# A nanobody against Gemella ribosome-binding factor A

This site on ribosome-binding factor A from Gemella posed a mixed chemical problem. Its strands and helices set acidic and basic side chains beside small polar groups and exposed hydrocarbon, so a binder had to cover nonpolar patches without stranding the charges among them.

Target sequence: MSELRVNRLAEQIKKEITYVLATKVKNHDLGFVTVTEVALTGDYSQAKVFYTVLGGEREKEKTKEAFKKIKGFVKSEVAKKIKIRKFPELIFQYDTTAEYALHIESLIASVSKKENNEE

Starting nanobody: QVQLQESGGGLVQPGGSLRLSCAASGFIIILHFMYWVRQAPEKGLEWVSTITANTGITYYADSVKGRFTVSRDNAKNTLYLQMNSLKPEDAAQYYCAKYEKSHEGKASDYRGQGTQVTVSS

Backbone model:
């Protein structure tokens, strides 16, 4: 499977998950969630859904528990819109990098050193 | 294909204003954490501003807070940086960037070519 097709599928999944979480989930413990990234494996077996939530540790815990309850529903709703033979397992994971990606100095120092490999 | 193209840089006097644009293609800009960084000789790469995916919450480096505003236009798939009250220390190559994270959890970004801002008396 080409990297381009994997990236396009990831973008589609991100779009549909974001829509489902905003419009079809009624669990108020989910909170104000933002999906930061969807990362697929090349064989489509797994889609890791990275997220943040507005608030402190209490909100973070409520969101984590809410995801356990809604995971099957979210997968089912997204799979209706994205027609592929085997829909990936969704893994919801809090994006700890996104907390300090709001102050991106450490990310820039670690990431931008890959210039020779990308060019 | 992901592409980012910055524009709107130029020469401006201290106290002046510029609006930078970053046209995005190959992805939906509102679905992503987007940010501005700049490269000046003194500091190398420096983070300037972030706008969060969907919610659009904005963050600014202390050095630009109150003077710069990040925004986006979903219909044009474009990110903006409004820069007011420009100072000589704001002179730099400005880049827009898209936050990325691999399945293994490695954070990275995709960055455009940049646009030059020069502040001179």
């Amino acid at each position: 499977m080409s990297e381009l097709r994997v990236n396009r599928l990831a973008e589609q999944i991100k779009k549909e998950i974001t829509y489902v979480l905003a419009t079809k989930v009624k669990n108020h413990d989910l909170g104000f969630v933002t999906v930061t990234e969807v990362a697929l494996t090349g064989d489509y077996s797994q889609a890791k859904v990275f997220y943040t939530v507005l608030g402190g540790e209490r909100e973070k815990e409520k969101t984590k528990e809410a995801f356990k309850k809604i995971k099957g529903f979210v997968k089912s709703e997204v799979a209706k819109k994205i027609k592929i033979r085997k829909f990936p397992e969704l893994i919801f994971q809090y994006d700890t990098t996104a907390e300090y990606a709001l102050h991106i100095e450490s990310l820039i120092a670690s990431v931008s050193k890959k210039e020779n490999n990308e060019e | 294909q992901v592409q980012l193209q910055e524009s709107g840089g130029g020469l401006v006097q201290p106290g002046g204003s510029l609006r930078l644009s970053c046209a995005a293609s190959g992805f939906i800009i509102i679905l992503h954490f987007m940010y501005w960084v700049r490269q000046a000789p003194e500091k190398g790469l420096e983070w300037v501003s972030t706008i969060t995916a969907n919610t659009g919450i904005t963050y600014y480096a202390d050095s630009v807070k109150g003077r710069f505003t990040v925004s986006r236009d979903n219909a044009k798939n474009t990110l903006y940086l409004q820069m007011n009250s420009l100072k000589p220390e704001d002179a730099a190559q400005y880049y827009c960037a898209k936050y990325e994270k691999s399945h293994e959890g490695k954070a990275s970004d995709y960055r455009g070519q940049g646009t030059q801002v020069t502040v001179s008396s």

All structures and outcomes described here were predicted by computation, and none was measured. Numbering is sequential along each chain rather than by an antibody scheme, and residues are the nanobody's unless marked as the target's. Each candidate was compared with the reference, the best design up to that point.

## CDR1 and the CDR3 tip

The first candidate changed His32 to Glu and Tyr35 to Ile. His32 had hydrogen-bonded to target Glu11 and Lys14, while Tyr35 had rested against target Ile104. The pair was predicted to be severely damaging, and no reliable binding pose emerged. Repulsion from target Glu11 was a plausible cause, as was the loss of the aromatic ring at position 35.

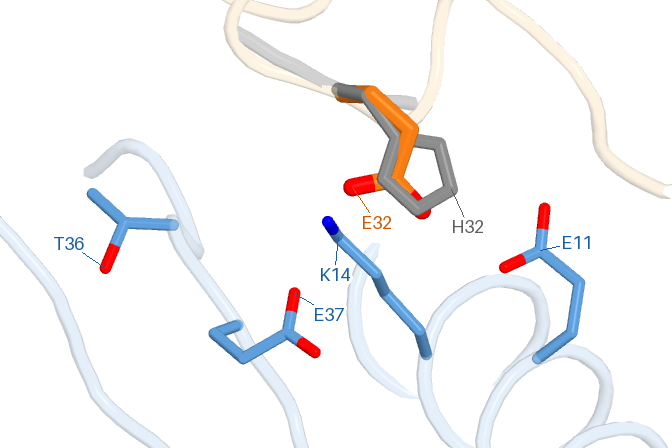
His32 to Glu, overlaid on the reference pose near target Glu11 and Lys14, with the old side chain gray, the new one orange and target residues blue. In every panel, a dashed line is a polar contact in that particular model; the description keeps to bonds found in a majority of the models.

Next came His32 to Tyr with His103 to Phe. His103, in CDR3, had lain against target Ala39, Thr41, Gln46 and Lys48, hydrogen-bonding to that glutamine. Predicted affinity rose, and this candidate became the reference. Phe103 kept the packing and a backbone hydrogen bond to target Lys48 but gave up the side-chain bond, and Tyr32 bonded only to target Glu11. A nonpolar ring may have suited the strand surface better, although neither substitution was tested alone.

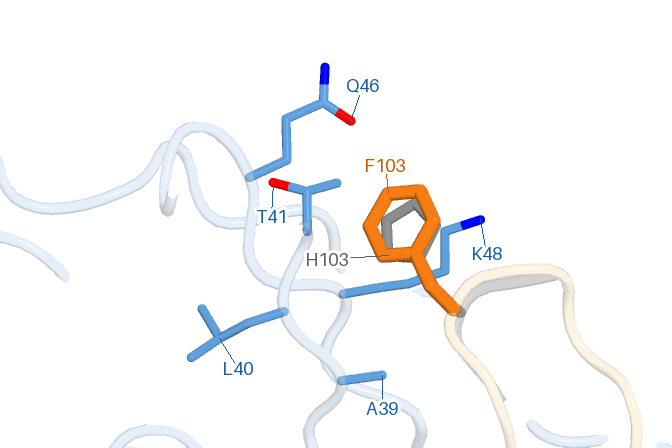
His103 to Phe among target Ala39, Thr41, Gln46 and Lys48.

Phe27 to Trp accompanied Phe33 to Pro. Phe27 had only grazed target Glu11, whereas Phe33 had covered target Thr34, Thr36 and Leu102. Predicted affinity fell sharply, leaving no credible pose. Proline, which removed both the aromatic ring and a backbone NH, seemed the likelier cause.

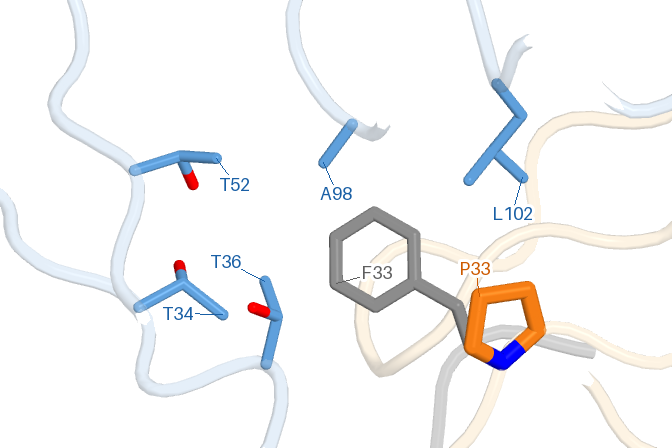
Phe33 to Pro beside target Thr34, Thr36 and Leu102.

## CDR2 and the surrounding contacts

Thr50, which had contacted target Leu102, was changed to Gln, and Lys106, at the fringe of target Ser112, to Tyr. This was predicted to be damaging. Both new side chains made only marginal contact, Phe33 left target Leu102, and polar links from Thr55 and Glu100 disappeared. The longer glutamine may have unsettled the packing around that leucine.

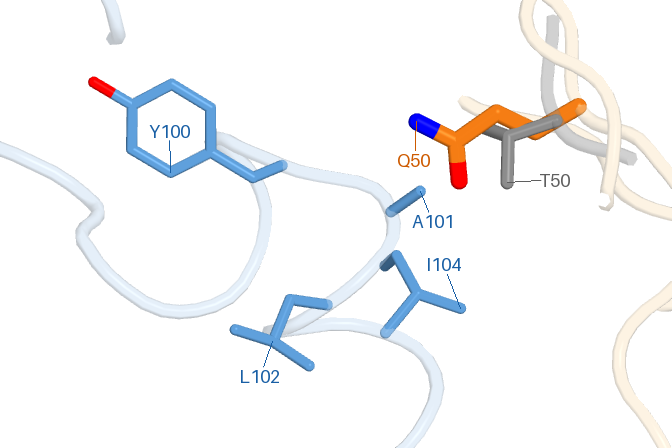
Thr50 to Gln near target Ala101 and Leu102.

Asn54 to Leu and Ile57 to Leu altered residues that had touched target Thr18 and Phe32, respectively. The pair was predicted to be tolerated, and the reference stayed. Leu57 held its contact and Leu54 additionally reached target Lys14 and Lys15, but Ile28 lost its backbone hydrogen bond to target Glu11. Gains in CDR2 perhaps offset losses in CDR1.

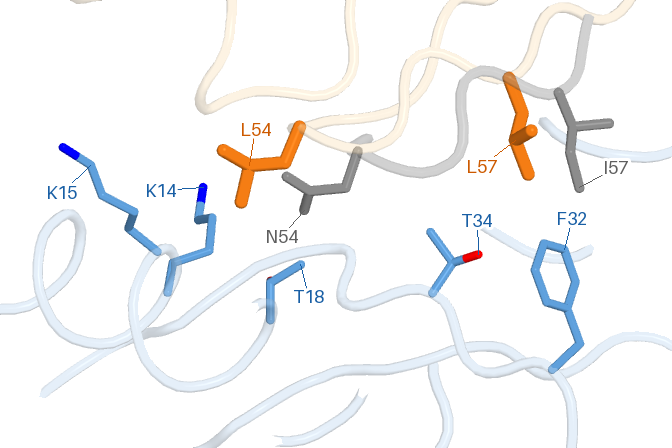
Asn54 to Leu and Ile57 to Leu with target Lys14, Lys15, Thr18 and Phe32.

Another candidate combined Asn54 to Ile with Tyr59 to Lys, replacing a ring that had leaned on target Leu102. Predicted affinity fell. Ile54 reached the same residues as Leu54 had, but Lys59 found no lasting partner, the pose shifted, and Thr55 lost its contacts. The similar packing at position 54 made removal of the tyrosine the more likely explanation.

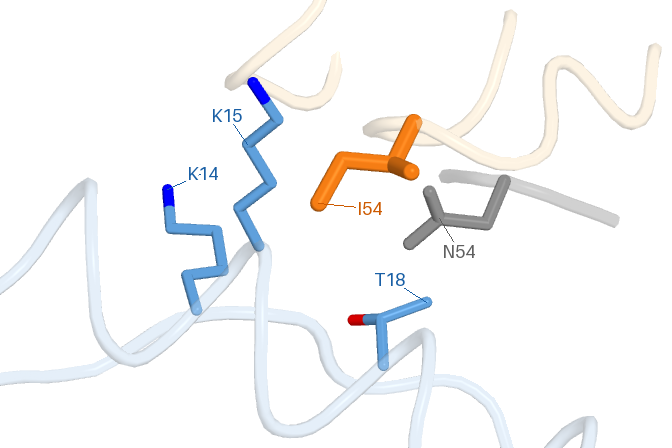
Asn54 to Ile beside target Lys14, Lys15 and Thr18.

## CDR3 and its partner loops

Ile57 to Gln was paired with Phe103 to Arg. The isoleucine had met target Phe32, and the phenylalanine the patch around target Ala39 and Lys48. The result was predicted to be strongly damaging, and the nanobody could not be placed with confidence. Two hydrophobic contacts had turned polar, and arginine may also have been repelled by target Lys48.

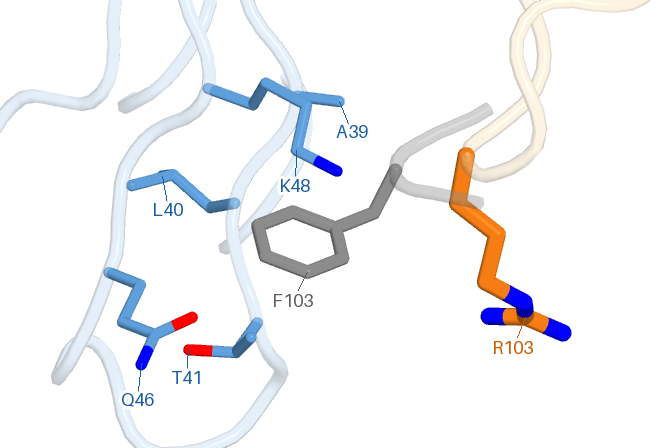
Phe103 to Arg, overlaid on the reference pose near target Ala39, Gln46 and Lys48.

Tyr99 to Arg came with Ser102 to Val. Tyr99 had packed against and hydrogen-bonded to target Asp95 and Ala98, while Ser102 had skimmed target Ala39 and Phe50. Modelled affinity fell steeply, with no dependable pose. A nearby aspartate was apparently not enough to make arginine a substitute for the ring, though valine might also have strained the loop.

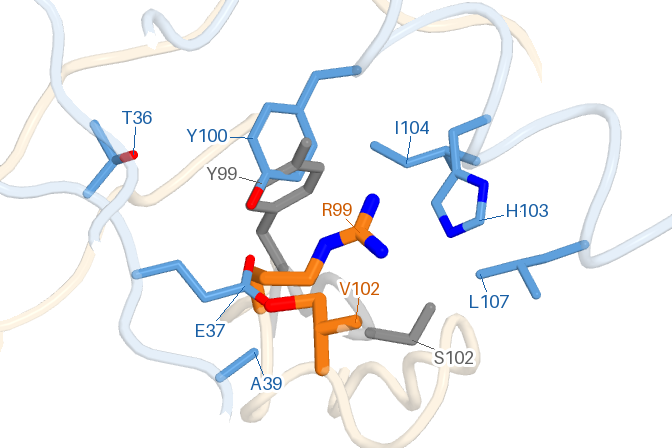
Tyr99 to Arg and Ser102 to Val with target Thr36, Glu37, Ala39 and Leu107.

Ile28 to Arg and Lys106 to His followed. Ile28 had engaged target Glu11 through packing and a backbone hydrogen bond, and Lys106 had hardly reached target Ser112. The pair was predicted to be damaging. Despite its complementary charge, Arg28 only brushed the glutamate, and His106 had no stable contact. Isoleucine may have helped position the CDR1 backbone.

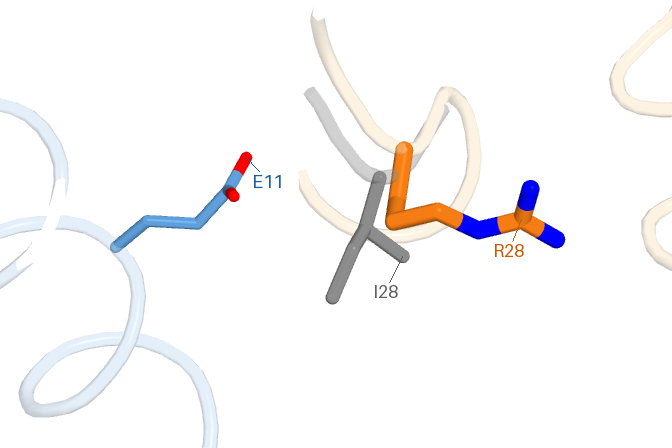
Ile28 to Arg beside target Glu11.

Tyr32 to His, at the contact with target Glu11, was combined with Lys101 to Ile. Lys101 had formed a salt bridge with target Asp95, hydrogen-bonded to target Thr97 and Glu37, and lain across target Phe50. Predicted affinity was about unchanged, so neither substitution was retained. His32 regained target Lys14, while Ile101 kept packing against target Glu37 and Phe50 without the polar bonds. Either that packing sufficed, or the histidine compensated for a loss.

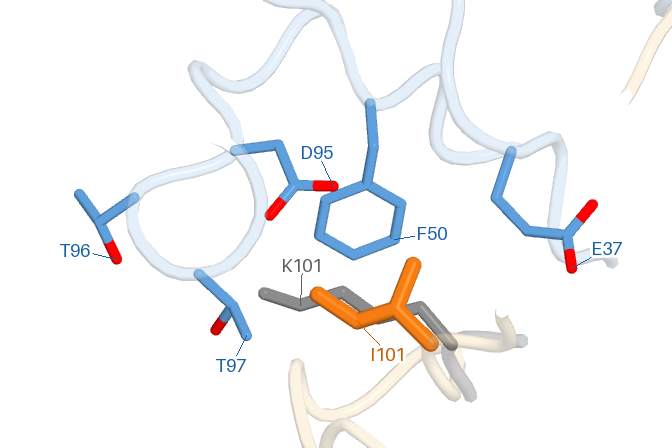
Lys101 to Ile among target Glu37, Phe50, Asp95 and Thr97.

Asn54 to Gln, next to target Thr18, was tried with Asp109 to Phe, where the backbone had bonded to that of target Ser112 and Lys114. The candidate was predicted to be tolerated but was not carried forward. Gln54 kept its contact and Phe109 met target Leu107, while a shift in pose drew Phe33 and Tyr59 off target Leu102. One hydrophobic patch seemed to have been traded for another.

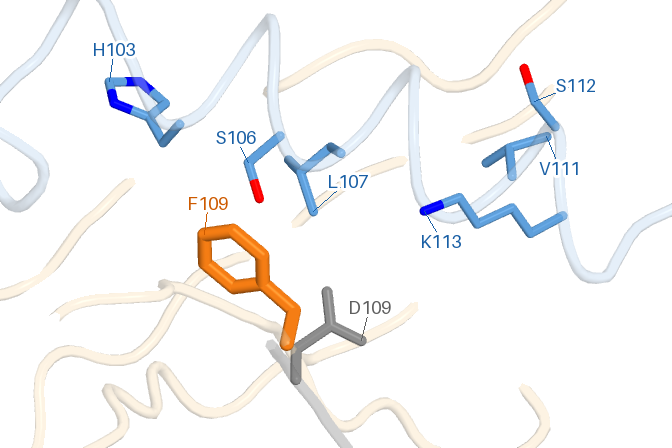
Asp109 to Phe near target Leu107, Val111 and Ser112.

Glu100 to Pro and Lys101 to Arg replaced the salt-bridge partners of target Lys114 and Asp95, respectively. A large fall in predicted affinity followed, and no trustworthy pose remained. Arginine preserved the charge, so distortion by proline was the readier explanation, although the bulkier guanidinium could not be excluded.

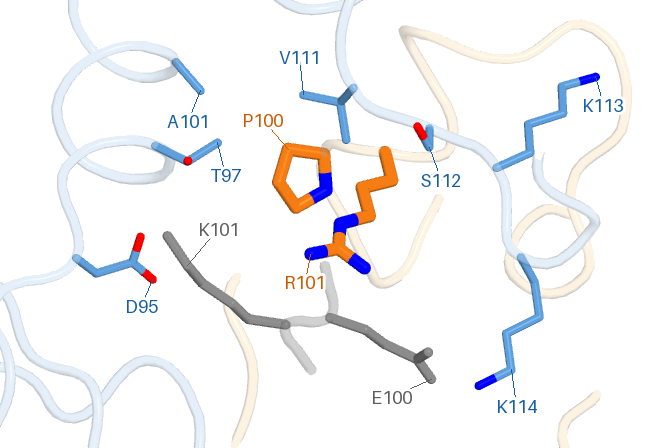
Glu100 to Pro and Lys101 to Arg, overlaid on the reference pose near target Asp95, Thr97 and Lys114.

Lys101 to Pro and Phe103 to Pro changed two residues whose backbones had hydrogen-bonded to target Glu37 and Lys48. They were predicted to be severely damaging, yielding no convincing complex. Proline restricts the backbone and cannot donate a hydrogen bond, so the pair probably disrupted the loop's alignment with the target strands, besides removing much of its packing.

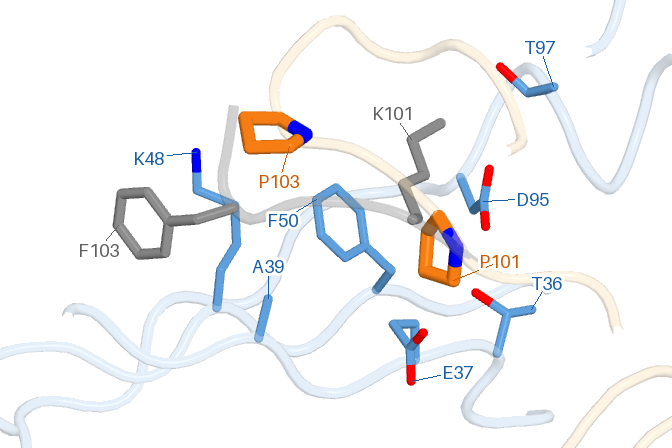
Lys101 to Pro and Phe103 to Pro, overlaid on the reference pose near target Glu37, Lys48 and Phe50.

Phe103 to Ser, on the patch around target Ala39, was joined by Ser108 to Gln, at a loose contact with target Val111, Ser112 and Lys114. Computed affinity fell far below that of the reference, and the pose was uncertain. Serine was probably too small to cover the patch, although the glutamine could have contributed.

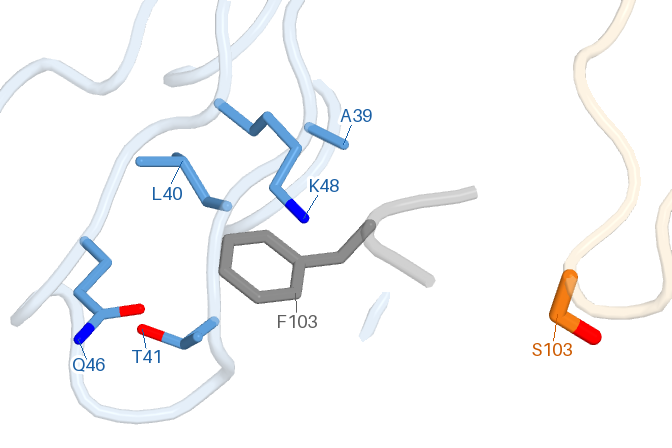
Phe103 to Ser, overlaid on the reference pose near target Ala39, Thr41, Gln46 and Lys48.

Tyr32 to His was then paired with Glu100 to Ser. Tyr32 had bonded to target Glu11, and Glu100 had bridged to target Lys114. The combination was predicted to be advantageous and became the reference. His32 bonded to both target Glu11 and Lys14, and Ser100 exchanged the salt bridge for a hydrogen bond to target Glu37. Placing a neutral donor instead of an acid near that glutamate plausibly helped, but its effect was not isolated.

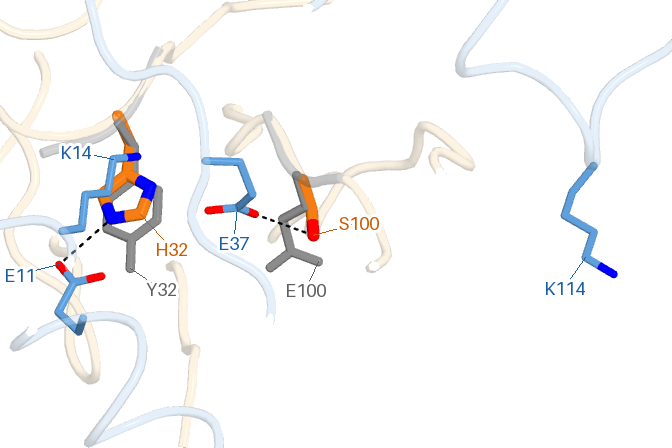
Tyr32 to His and Glu100 to Ser with target Glu11, Lys14, Glu37 and Lys114.

On this background, His32 to Tyr revisited the contact with target Glu11 and Lys14, and Ser102 to Thr altered a glancing one with target Ala39 and Phe50. Predicted affinity held about level, and the reference was kept. Tyr32 bonded to the glutamate and packed against the lysine, while Thr102 remained peripheral. Position 32 therefore appeared to accept either ring.

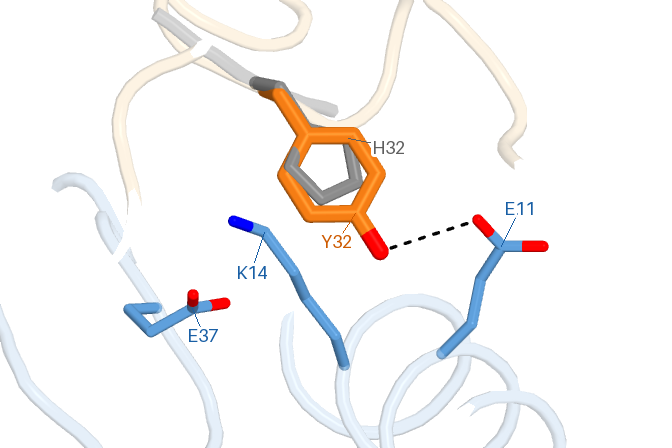
His32 to Tyr near target Glu11, Lys14 and Glu37.

Gly105 to Ser and Ser108 to Val changed residues that had scarcely met target Phe50 and Val111, respectively. Predicted affinity fell. Ser105 packed against target Phe50 and bonded to target Gln93, but Val108 made no steady contact, Lys101 lost its backbone bond to target Glu37, and Ala107 left target Thr97. The added contacts may have cost a loop shape that glycine allowed.

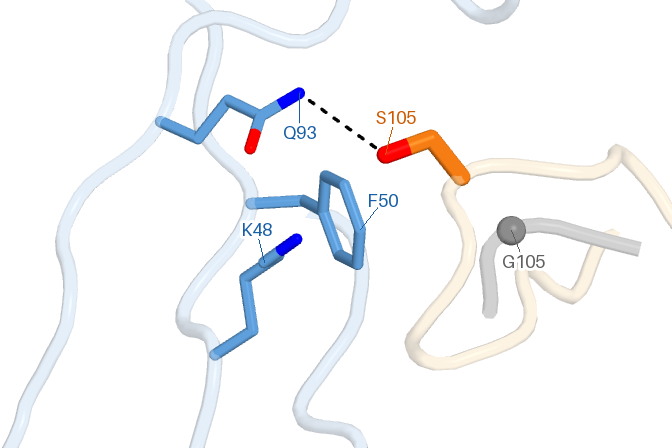
Gly105 to Ser beside target Lys48, Phe50 and Gln93.

## The surface around target Thr34 and Leu102

Phe33 to Ile was combined with Ala53 to Pro. Phe33 had covered target Thr34, Thr36 and Leu102, and Ala53 had just reached target Thr34 and Val35. The pair was predicted to be advantageous and was carried forward. Ile33 retained target Thr36 and Leu102, while Pro53 took over target Thr34. Two compact side chains may have shared this surface more effectively, with proline perhaps also steadying CDR2.

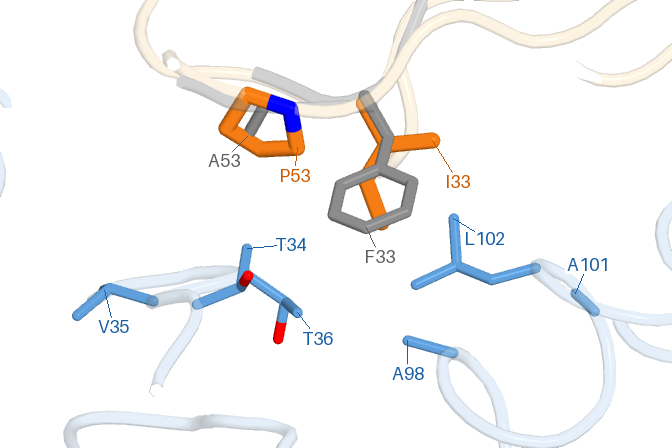
Phe33 to Ile and Ala53 to Pro with target Thr34, Val35, Thr36 and Leu102.

Phe27 to Lys and Tyr59 to Gly removed two rings, one at the edge of target Glu11 and the other against target Leu102. This was predicted to be damaging. Lys27 had no persistent partner, and Gly59 only grazed target Ser106 and Leu107 in a shifted pose. Together with the earlier lysine at position 59, this suggested that Tyr59 helped seat the nanobody.

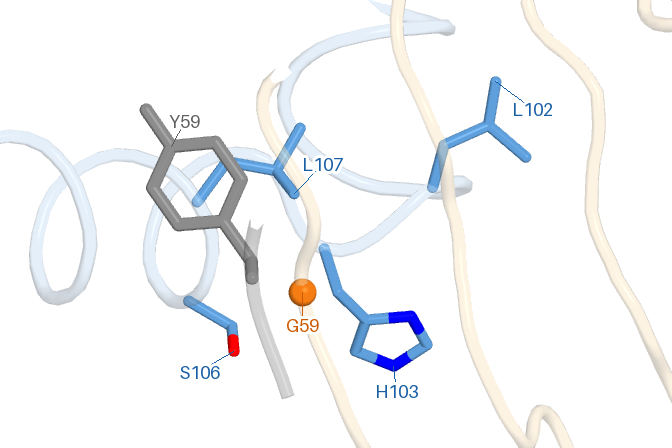
Tyr59 to Gly near target Leu102, Ser106 and Leu107.

## The whole interface

The best design carried Phe33 to Ile, Ala53 to Pro, Glu100 to Ser and His103 to Phe. Its interface was modelled with confidence, and its predicted affinity was far above that of the start.

Final sequence: QVQLQESGGGLVQPGGSLRLSCAASGFIIILHIMYWVRQAPEKGLEWVSTITPNTGITYYADSVKGRFTVSRDNAKNTLYLQMNSLKPEDAAQYYCAKYSKSFEGKASDYRGQGTQVTVSS

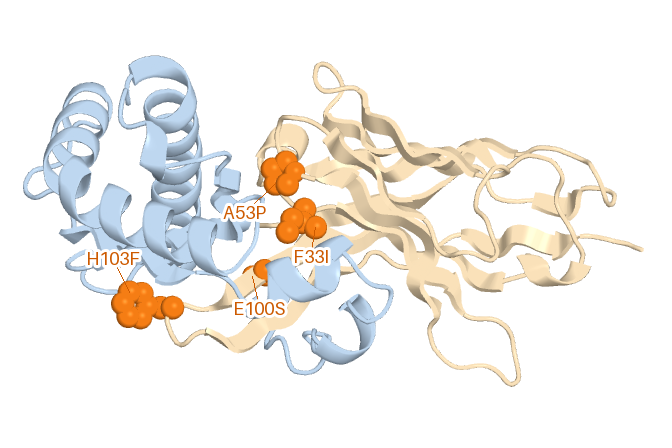
The final complex, with the target pale blue, the nanobody pale orange and side chains that differ from the start as orange spheres.

The predictions favored a CDR3 with backbone hydrogen bonds to target Glu37 and Lys48, a nonpolar ring at position 103, Tyr99 against target Asp95, and a small neutral donor at position 100. Position 101 accepted lysine or, alongside His32, isoleucine, both covering target Phe50. In CDR1 they favored Ile28 and either histidine or tyrosine at position 32, facing target Glu11 and Lys14. Ile33, Pro53 and Tyr59 supplied hydrophobic cover for target Thr34, Thr36 and Leu102, while position 54 left room for variation.

The predictions disfavored candidates with an acid at position 32, arginine at 28 or 99, arginine or serine at 103, glutamine at 50, or a replacement for Tyr59 or Gly105. They also disfavored proline at position 33 or within the CDR3 stretch that met the target strands. Because substitutions always came in pairs, each single-position preference remained an inference.